Designing a minibinder against a Gordonia hemerythrin domain-containing protein

The target is a hemerythrin domain-containing protein from Gordonia.

Target sequence: MRSSGYSERQTARDLSAYGRDVGFIARDAEHHPENPWRTAVDLEATAHLQSDHRRLLRLLDGLDGPLPSGASAVEERRTRAVALLVAESRHQSVEEDAFWPIVRTALDCGGRLADRALADHVENRRLMRAVEDSEAGSAEFEEALCALSTALREHLVFELQEVWPQLWTAAPSQPLRDLLEHLER

Starting binder: MTLKLEDLENKSPLEQFELFFEIFEEFAEKFKNSGDEESYKEVSKEFKEFMKQLKEIFKEIRKEKRK

Predicted complex (target, then binder):
Amino acid sequence: MRSSGYSERQTARDLSAYGRDVGFIARDAEHHPENPWRTAVDLEATAHLQSDHRRLLRLLDGLDGPLPSGASAVEERRTRAVALLVAESRHQSVEEDAFWPIVRTALDCGGRLADRALADHVENRRLMRAVEDSEAGSAEFEEALCALSTALREHLVFELQEVWPQLWTAAPSQPLRDLLEHLER
Amino acid sequence: MTLKLEDLENKSPLEQFELFFEIFEEFAEKFKNSGDEESYKEVSKEFKEFMKQLKEIFKEIRKEKRK
């Protein structure tokens, strides 16, 4: 059976095809300053990043529940924890490279929001290392994973509730298009 | 589309993201199907109004959680 995980290569191909379609729309927008597709581009870029958030929350939810009983359950939990670390590491890299700079310039309070978010990323990486450095099945592993889960959920809620609604009302279409093109690499 | 505080306040973060994803897909489809300037402007106005409602609802959720 093939692994069902969404690969980094498959994601890049999906974004590349999307980027070509968006590129056509953007070129047409330059001839029509009130381009009717501008908001659609922003929505699709937003949906891509929110899909990452959905995936992260699903991974976190999959780690909820009673402590594992038995070697098979311990190994499965280790595998899910590794999947979370990989997904979060990639997500943080994209956000730090492209998203938080956009937020800084697009919102009056953008500097404060981005500073809070980058501080969260640093703390979350510390917790991710604690999970990585501990032995699956140990109390130390479970304590680190619990702390990481709490911190990641709080950070994702911060983005959903405090960042994205403001960003969407500010309508920064070109910066979001640039983020989408960045993701194609 | 009208959204109320009670539609969101008892939802988990994942449920809130699922609702957002459904809504964003709906608007993305509306924009793709807007074939003229009037249709686009109507969808754009509806989207901006919805985002304002959502912003105010999350503001209220944050206030209630601080109590």

Every structure and effect described here comes from comparing computer predictions, and none was measured.

1. In the binder's second helix, Phe21 lies against target Arg54 and Phe24 against target Trp168. Is the interaction likely to be reinforced by F21H+F24Q? Yes, it is predicted to strengthen, and this design becomes the baseline. His21 keeps the Arg54 contact and adds a hydrogen bond, while Gln24 touches target Leu43 and hydrogen-bonds to Thr46. Polar side chains probably suit these polar partners better than plain rings, though the two swaps share the credit.

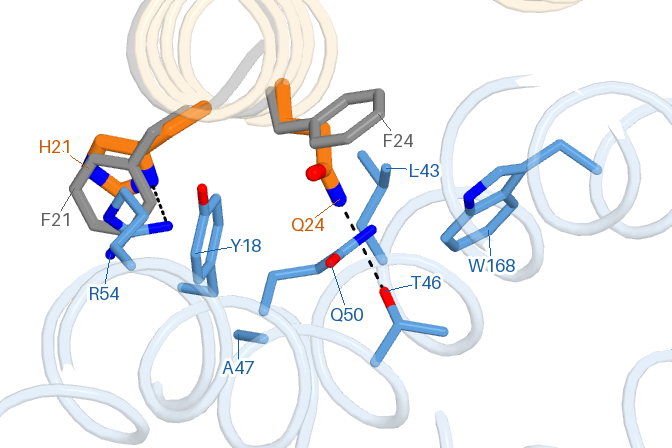
F24Q and F21H near target Thr46, Arg54 and Trp168, with old side chains gray, new ones orange and target residues blue. Throughout, dashed lines are the polar contacts of just the one model drawn; the description keeps to bonds found in a majority of the models.

2. Binder Gln24 holds that bond to Thr46. In the third helix, Phe47 rests on target Thr39, Leu43 and Trp168, Ile61 grazes Gln161, and Arg62 bonds to the Gln161 backbone and pairs with Glu162. Does Q24L+F47L+I61M+R62L damage binding? It does; predicted binding suffers badly, and the baseline stays. No reliable binding mode emerges. Leucine cannot make the polar bonds of positions 24 and 62, which may contribute.

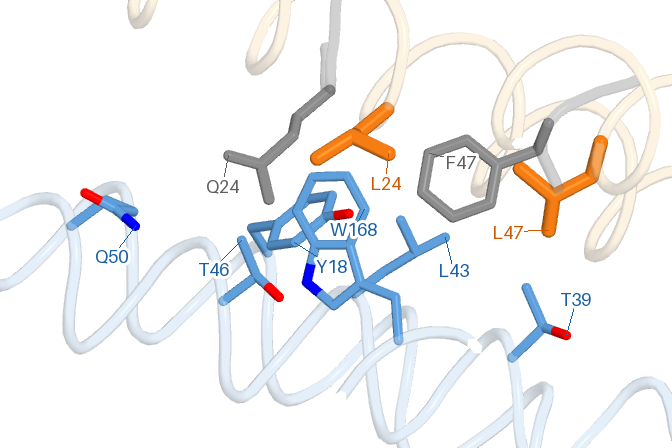
Q24L and F47L near target Thr39, Leu43, Thr46 and Trp168.

3. Binder Glu18, in the second helix, forms a salt bridge with target Arg58. In the third, Glu37 brushes target Glu34 and Pro36, Lys48 brushes Trp168 and Thr169, and Lys52 brushes Thr169. Is binding preserved, improved or reduced following E18Y+E37D+K48N+K52R? It is sharply reduced in the prediction, with no dependable placement of the binder. Losing the acid beside the target's arginines is one possible cause.

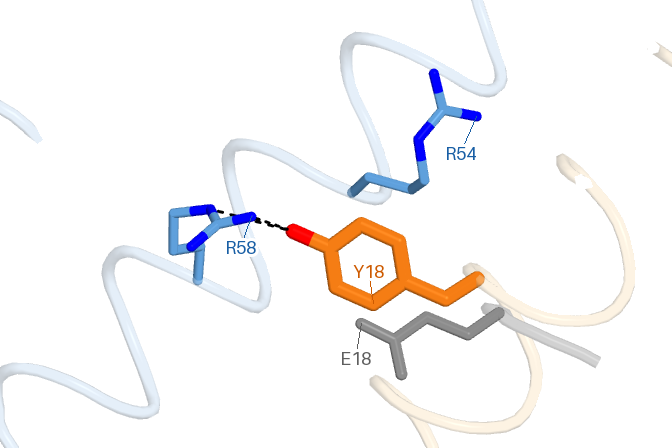
E18Y near target Arg54 and Arg58.

4. Binder Phe17, in the second helix, sits among target Gln50, His53, Leu57, Leu156 and Leu160, while Met51 in the third leans on Trp168. Is F17M+M51Q likely to reinforce the interaction? No, it is likely to undermine it severely, and the binder's position becomes uncertain. A flexible chain may fill the leucine-lined site less well than a ring, and glutamine makes the Trp168 contact less hydrophobic.

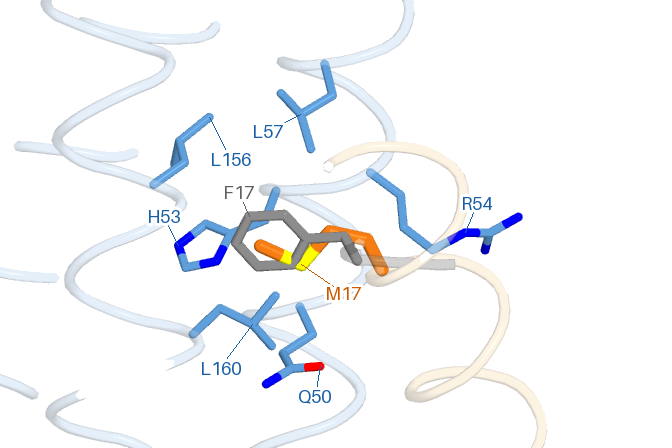
F17M near target His53, Leu57, Leu156 and Leu160.

5. In the binder's second helix, Glu25 has no lasting partner and Ala28 skims target Leu43. In the third, Tyr40 covers target Pro36 and Trp37, and Lys52 skims Thr169. Does E25A+A28P+Y40N+K52L harm binding? It does; modelled binding is far worse, without a trustworthy arrangement of the chains. Proline may disrupt the helix, and asparagine offers much less surface than tyrosine.

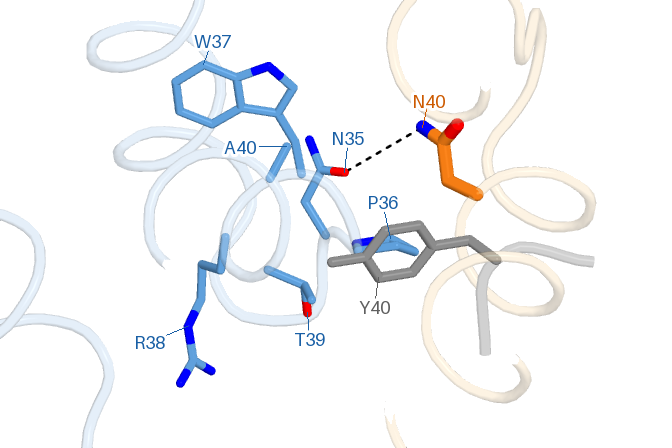
Y40N near target Pro36 and Trp37.

6. Binder Phe47 lies on target Thr39, Leu43 and Trp168, and Lys52 only just reaches Thr169. Does F47Y+K52R preserve, improve or reduce binding? It greatly reduces predicted binding, and no credible complex forms. Both swaps look conservative, but a hydroxyl at 47 may be hard to accommodate in a largely hydrophobic contact. Arg52 could also be responsible.

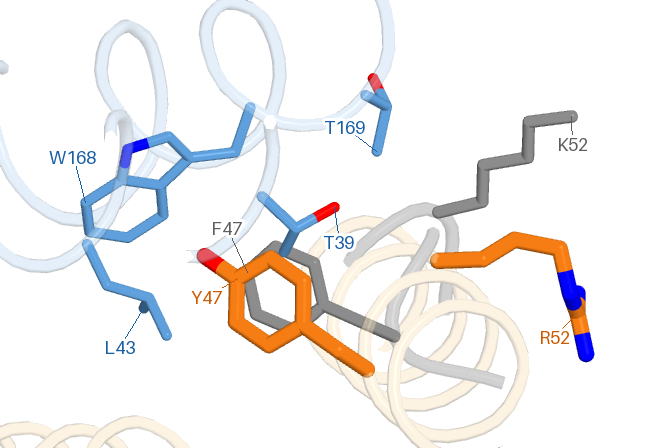
F47Y and K52R near target Leu43, Trp168 and Thr169.

7. Binder Glu18 pairs with target Arg58, and Ser34, in a binder loop, grazes target Trp37. Is the interaction likely to be reinforced by E18D+S34V? Yes, the predicted gain is large, and this is the new baseline. The shorter Asp18 pairs with Arg54 instead, while Val34 has no steady partner. The binder shifts: Gln24 leaves target Leu43, hydrogen-bonds to Trp168 and meets Leu180, and binder Phe31 and Tyr40 move from Thr39 and Pro36 to the target's C-terminal helix. This new seating may explain the gain, but which swap drives it is unclear.

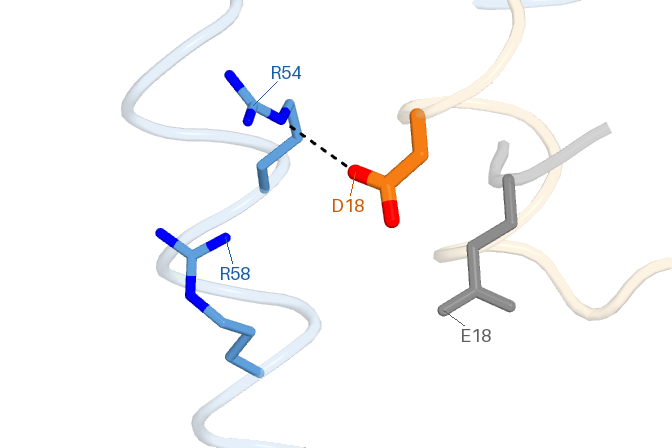
E18D near target Arg54 and Arg58.

8. Binder Asp18 now pairs with target Arg54, and Gln24 bonds to Gln50 and Trp168 while touching Leu180 and Leu183. Binder Lys48 contacts target Thr169 and the Ala171 backbone, and Lys55, also in the third helix, touches Gln166. Does D18N+Q24A+K48L+K55M damage binding? It does; computed binding falls steeply, so the baseline stands. The binder shifts, Asn18 trades the salt bridge for a hydrogen bond, Ala24 keeps only Trp168, and Leu48 loses the backbone bond. Met55 adds target Pro165, apparently too little to repay these losses.

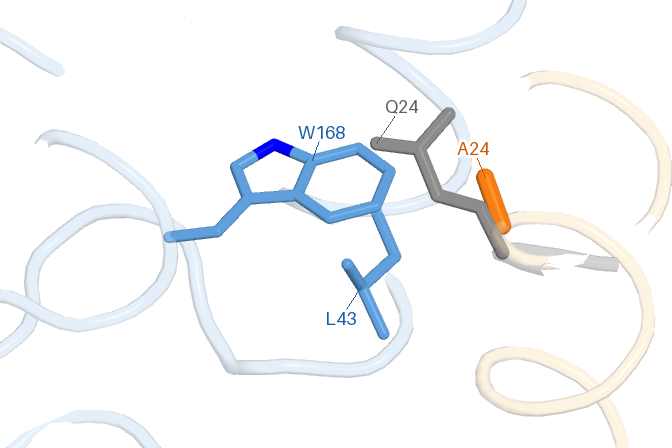
Q24A near target Leu43 and Trp168, with the old binder overlaid on the new pose.

9. In the binder's second helix, Phe20 touches target Gln50, Leu160, Trp164 and Trp168, and Phe31 touches Leu176, Arg177 and Leu180. In the third, Ser44 hydrogen-bonds to target Ser173, and Phe47 meets Trp168, Leu176 and Leu180. Is binding preserved, improved or reduced following F20R+F31L+S44V+F47Y? It is heavily reduced in the prediction, with no settled pose. Burying arginine among hydrophobic residues is probably costly, though three rings and a hydrogen bond are altered at once.

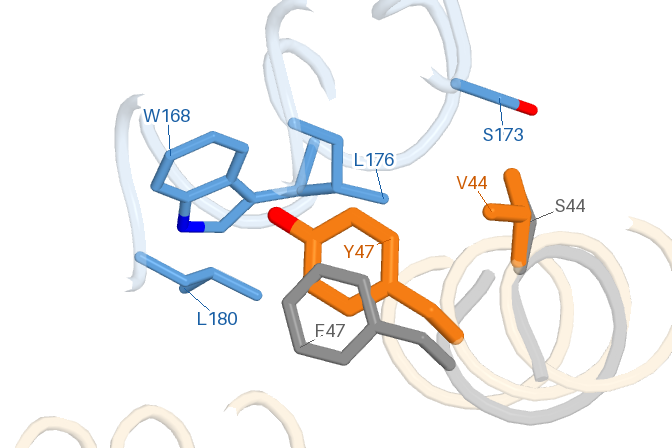
F47Y and S44V near target Trp168, Ser173, Leu176 and Leu180, with the variant overlaid on the earlier pose.

10. Binder Glu25 brushes target Glu184, and Ser44 bonds to Ser173. Is E25M+S44M likely to reinforce the interaction? No, it likely weakens it, and neither swap is kept. Met25 touches target Glu44, Met44 skims Thr39 and Pro172, and the shifted binder loses the contacts of Gln24 and Ala28 with target Leu180. A small polar residue at 44 may help hold the binder against the C-terminal helix.

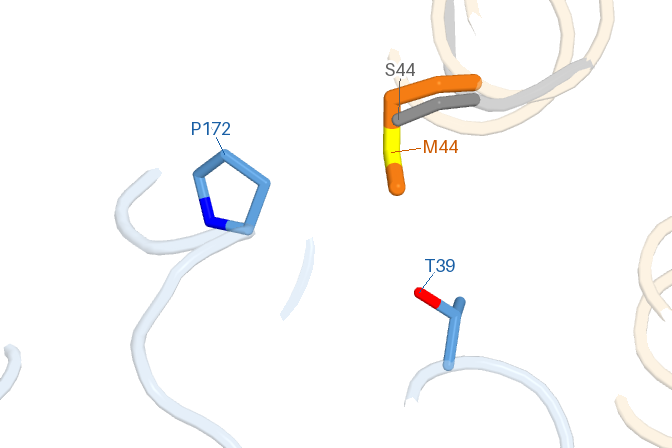
S44M near target Thr39 and Pro172, with the old binder overlaid on the new pose.

11. Binder Phe17 contacts target His53, Arg54, Leu57, Leu156 and Leu160, while Asp18 pairs with Arg54. Does F17D+D18N hurt binding? It does; predicted binding declines, leaving the baseline in place. Asp17 takes over the Arg54 salt bridge but no longer reaches His53 or Leu156, and Asn18 only grazes Arg54. A charge pair seems a poor substitute for a ring that fills this site.

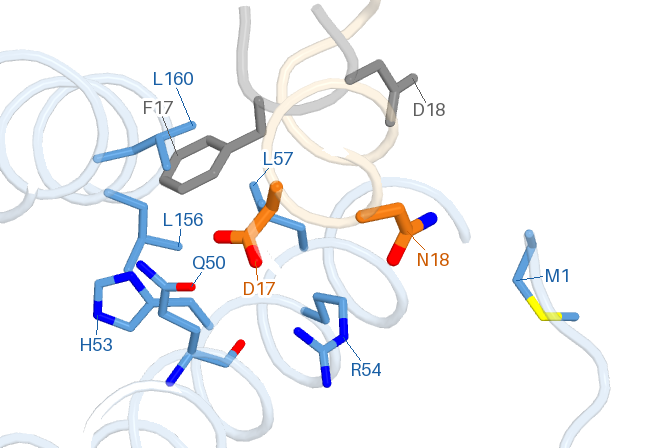
F17D and D18N near target His53, Arg54, Leu57, Leu156 and Leu160.

12. Binder Phe17 occupies that same site, and Lys32, further along its helix, pairs with target Glu184. In the third helix, Glu49 has no steady partner and Lys55 touches target Gln166. Does F17Y+K32R+E49D+K55A preserve, improve or reduce binding? It improves predicted binding, and all four swaps enter the baseline. Tyr17 keeps the ring's contacts and adds a hydrogen bond to the backbone of target Leu156, a plausible but unisolated source of the gain. Arg32 and Ala55 touch the target only lightly, and Asp49 stays free. Binder Glu25 gains a salt bridge with target Arg185, while Asp18 loses its own with Arg54.

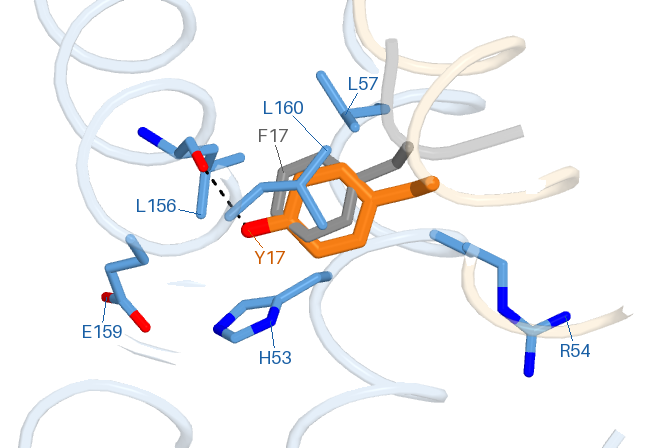
F17Y near target His53, Leu57, Leu156 and Leu160.

13. Binder Phe20 lies against target Gln50, Leu160, Trp164 and Trp168. Binder Tyr40 touches target Arg177 and bonds to the backbone of Ser173 and Gln174, Ile61 skims Gln161, and Arg62 pairs with Glu162. Is the interaction likely to be reinforced by F20Y+Y40F+I61E+R62K? No, it is likely to be badly undermined, and the swaps are dropped. Tyr20 loses Gln50 and Trp168, and Phe40 lies instead by target Glu34, Asn35 and Pro36. Glu61 and Lys62 largely keep the old contacts. This suggests that a hydroxyl is useful at 40 and unwelcome at 20.

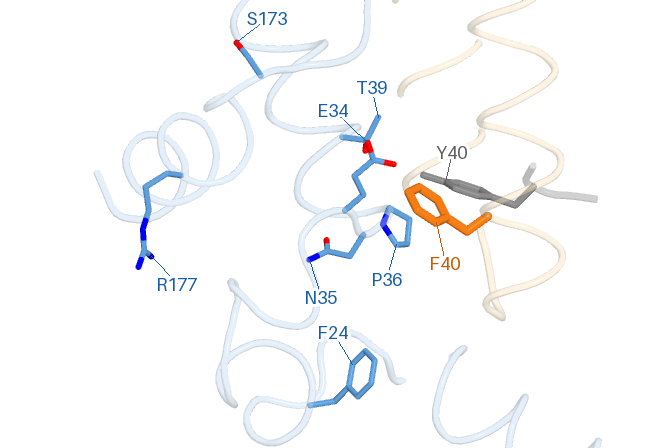
Y40F near target Glu34, Asn35, Pro36, Ser173 and Arg177.

14. Binder Glu25 pairs with target Arg185, and binder Arg62 with target Glu162. Does E25D+R62Y damage binding? It does; modelled binding suffers greatly, and the baseline holds. The shorter Asp25 finds no steady partner, and Tyr62 touches Glu162 without a charge to offer. Losing both salt bridges probably matters, even though binder Asp18 regains target Arg54.

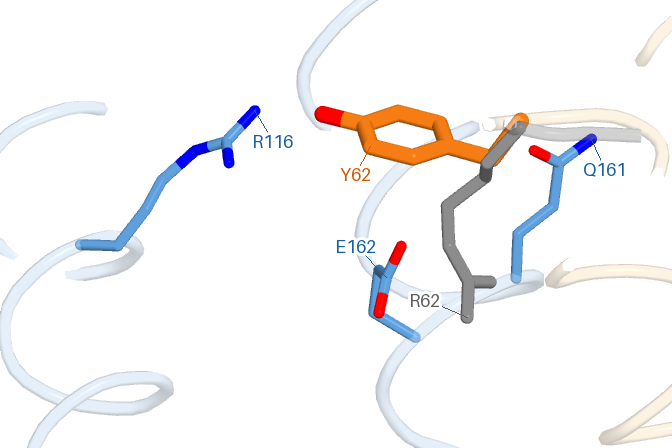
R62Y near target Gln161 and Glu162, with the old binder overlaid on the new pose.

15. Binder Leu14, early in the second helix, rests on target Arg54, Leu57 and Arg58. Binder Tyr40 bonds to the backbone of target Ser173 and Gln174, Lys48 bonds to that of Ala171, and both Lys48 and Lys52 touch Thr169. Is binding preserved, improved or reduced following L14V+Y40W+K48I+K52M? It is strongly reduced in the prediction, so nothing carries forward. Val14 loses Arg54, Trp40 lies by target Ile25 and Trp37, and Ile48 and Met52 retain only contact with Thr169. The binder slides away from target Leu180, Leu183 and Arg185, perhaps because the backbone bonds are gone.

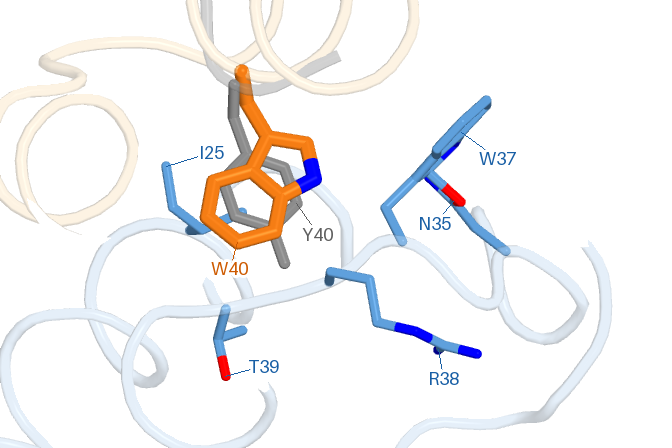
Y40W near target Ile25 and Trp37, with the old binder overlaid on the new pose.

16. Binder His21 hydrogen-bonds to target Arg54 and touches Leu183, while Phe58, in the third helix, covers Leu160, Gln161 and Pro165. Is H21F+F58Y likely to reinforce the interaction? No, a large loss is predicted, and the baseline remains. Phe21 touches target Ala47 and Arg54 without the hydrogen bond, Tyr58 loses Pro165, and the binder again leaves Leu180, Leu183 and Arg185. This fits a preference for histidine at 21, although Tyr58 may share the blame.

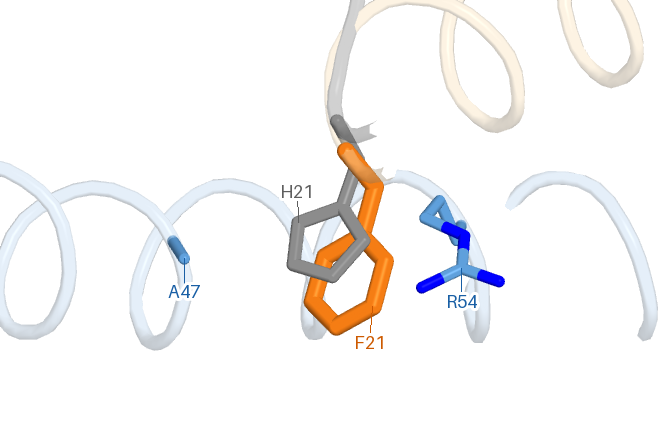
H21F near target Ala47 and Arg54, with the old binder overlaid on the new pose.

The best design comes from round 12 and carries F17Y+E18D+F21H+F24Q+K32R+S34V+E49D+K55A. Its interface is modelled with confidence, and it is predicted to bind far better than the starting binder.

Final binder: MTLKLEDLENKSPLEQYDLFHEIQEEFAEKFRNVGDEESYKEVSKEFKDFMKQLAEIFKEIRKEKRK

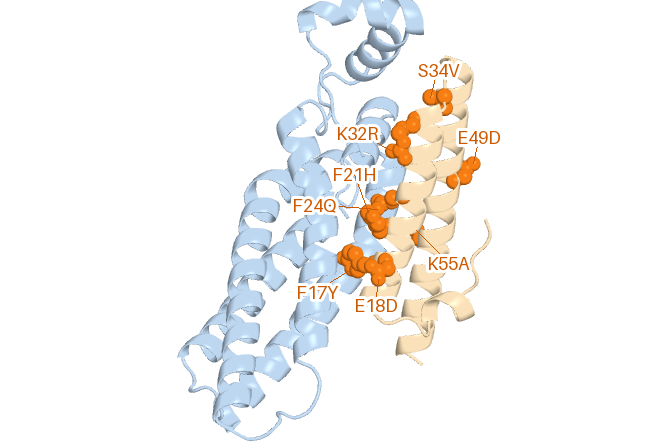
The final complex, with the target pale blue, the binder pale orange and side chains that differ from the start as orange spheres.

What does this target want from a binder? Since the swaps always come in groups, each preference is an inference. The predictions favor an aromatic core: tyrosine at binder position 17 among target Leu57, Leu156 and Leu160, phenylalanine at 20 and 58 around Leu160, and phenylalanine at 31 and 47 against Leu176 and Leu180. Binder Leu14 and Met51 extend this surface to target Leu57 and Trp168.

Around that core, they favor polar side chains with a partner in reach. Binder His21 meets target Arg54, Gln24 meets Gln50 and Trp168, and Tyr40, Ser44 and Lys48 hydrogen-bond along the target's Ala171 to Gln174 stretch. Binder Glu25 and Arg62 add charge pairs with target Arg185 and Glu162. Aspartate at 18 accompanies the largest gain, though its salt bridge is absent from the final model.

The predictions disfavor shrinking or charging the core rings, adding hydroxyls at 20, 47 or 58, and replacing the hydrogen-bonding residues with hydrophobic ones. In the later rounds, changes that draw the binder off the target's C-terminal helix consistently go with weaker predicted binding.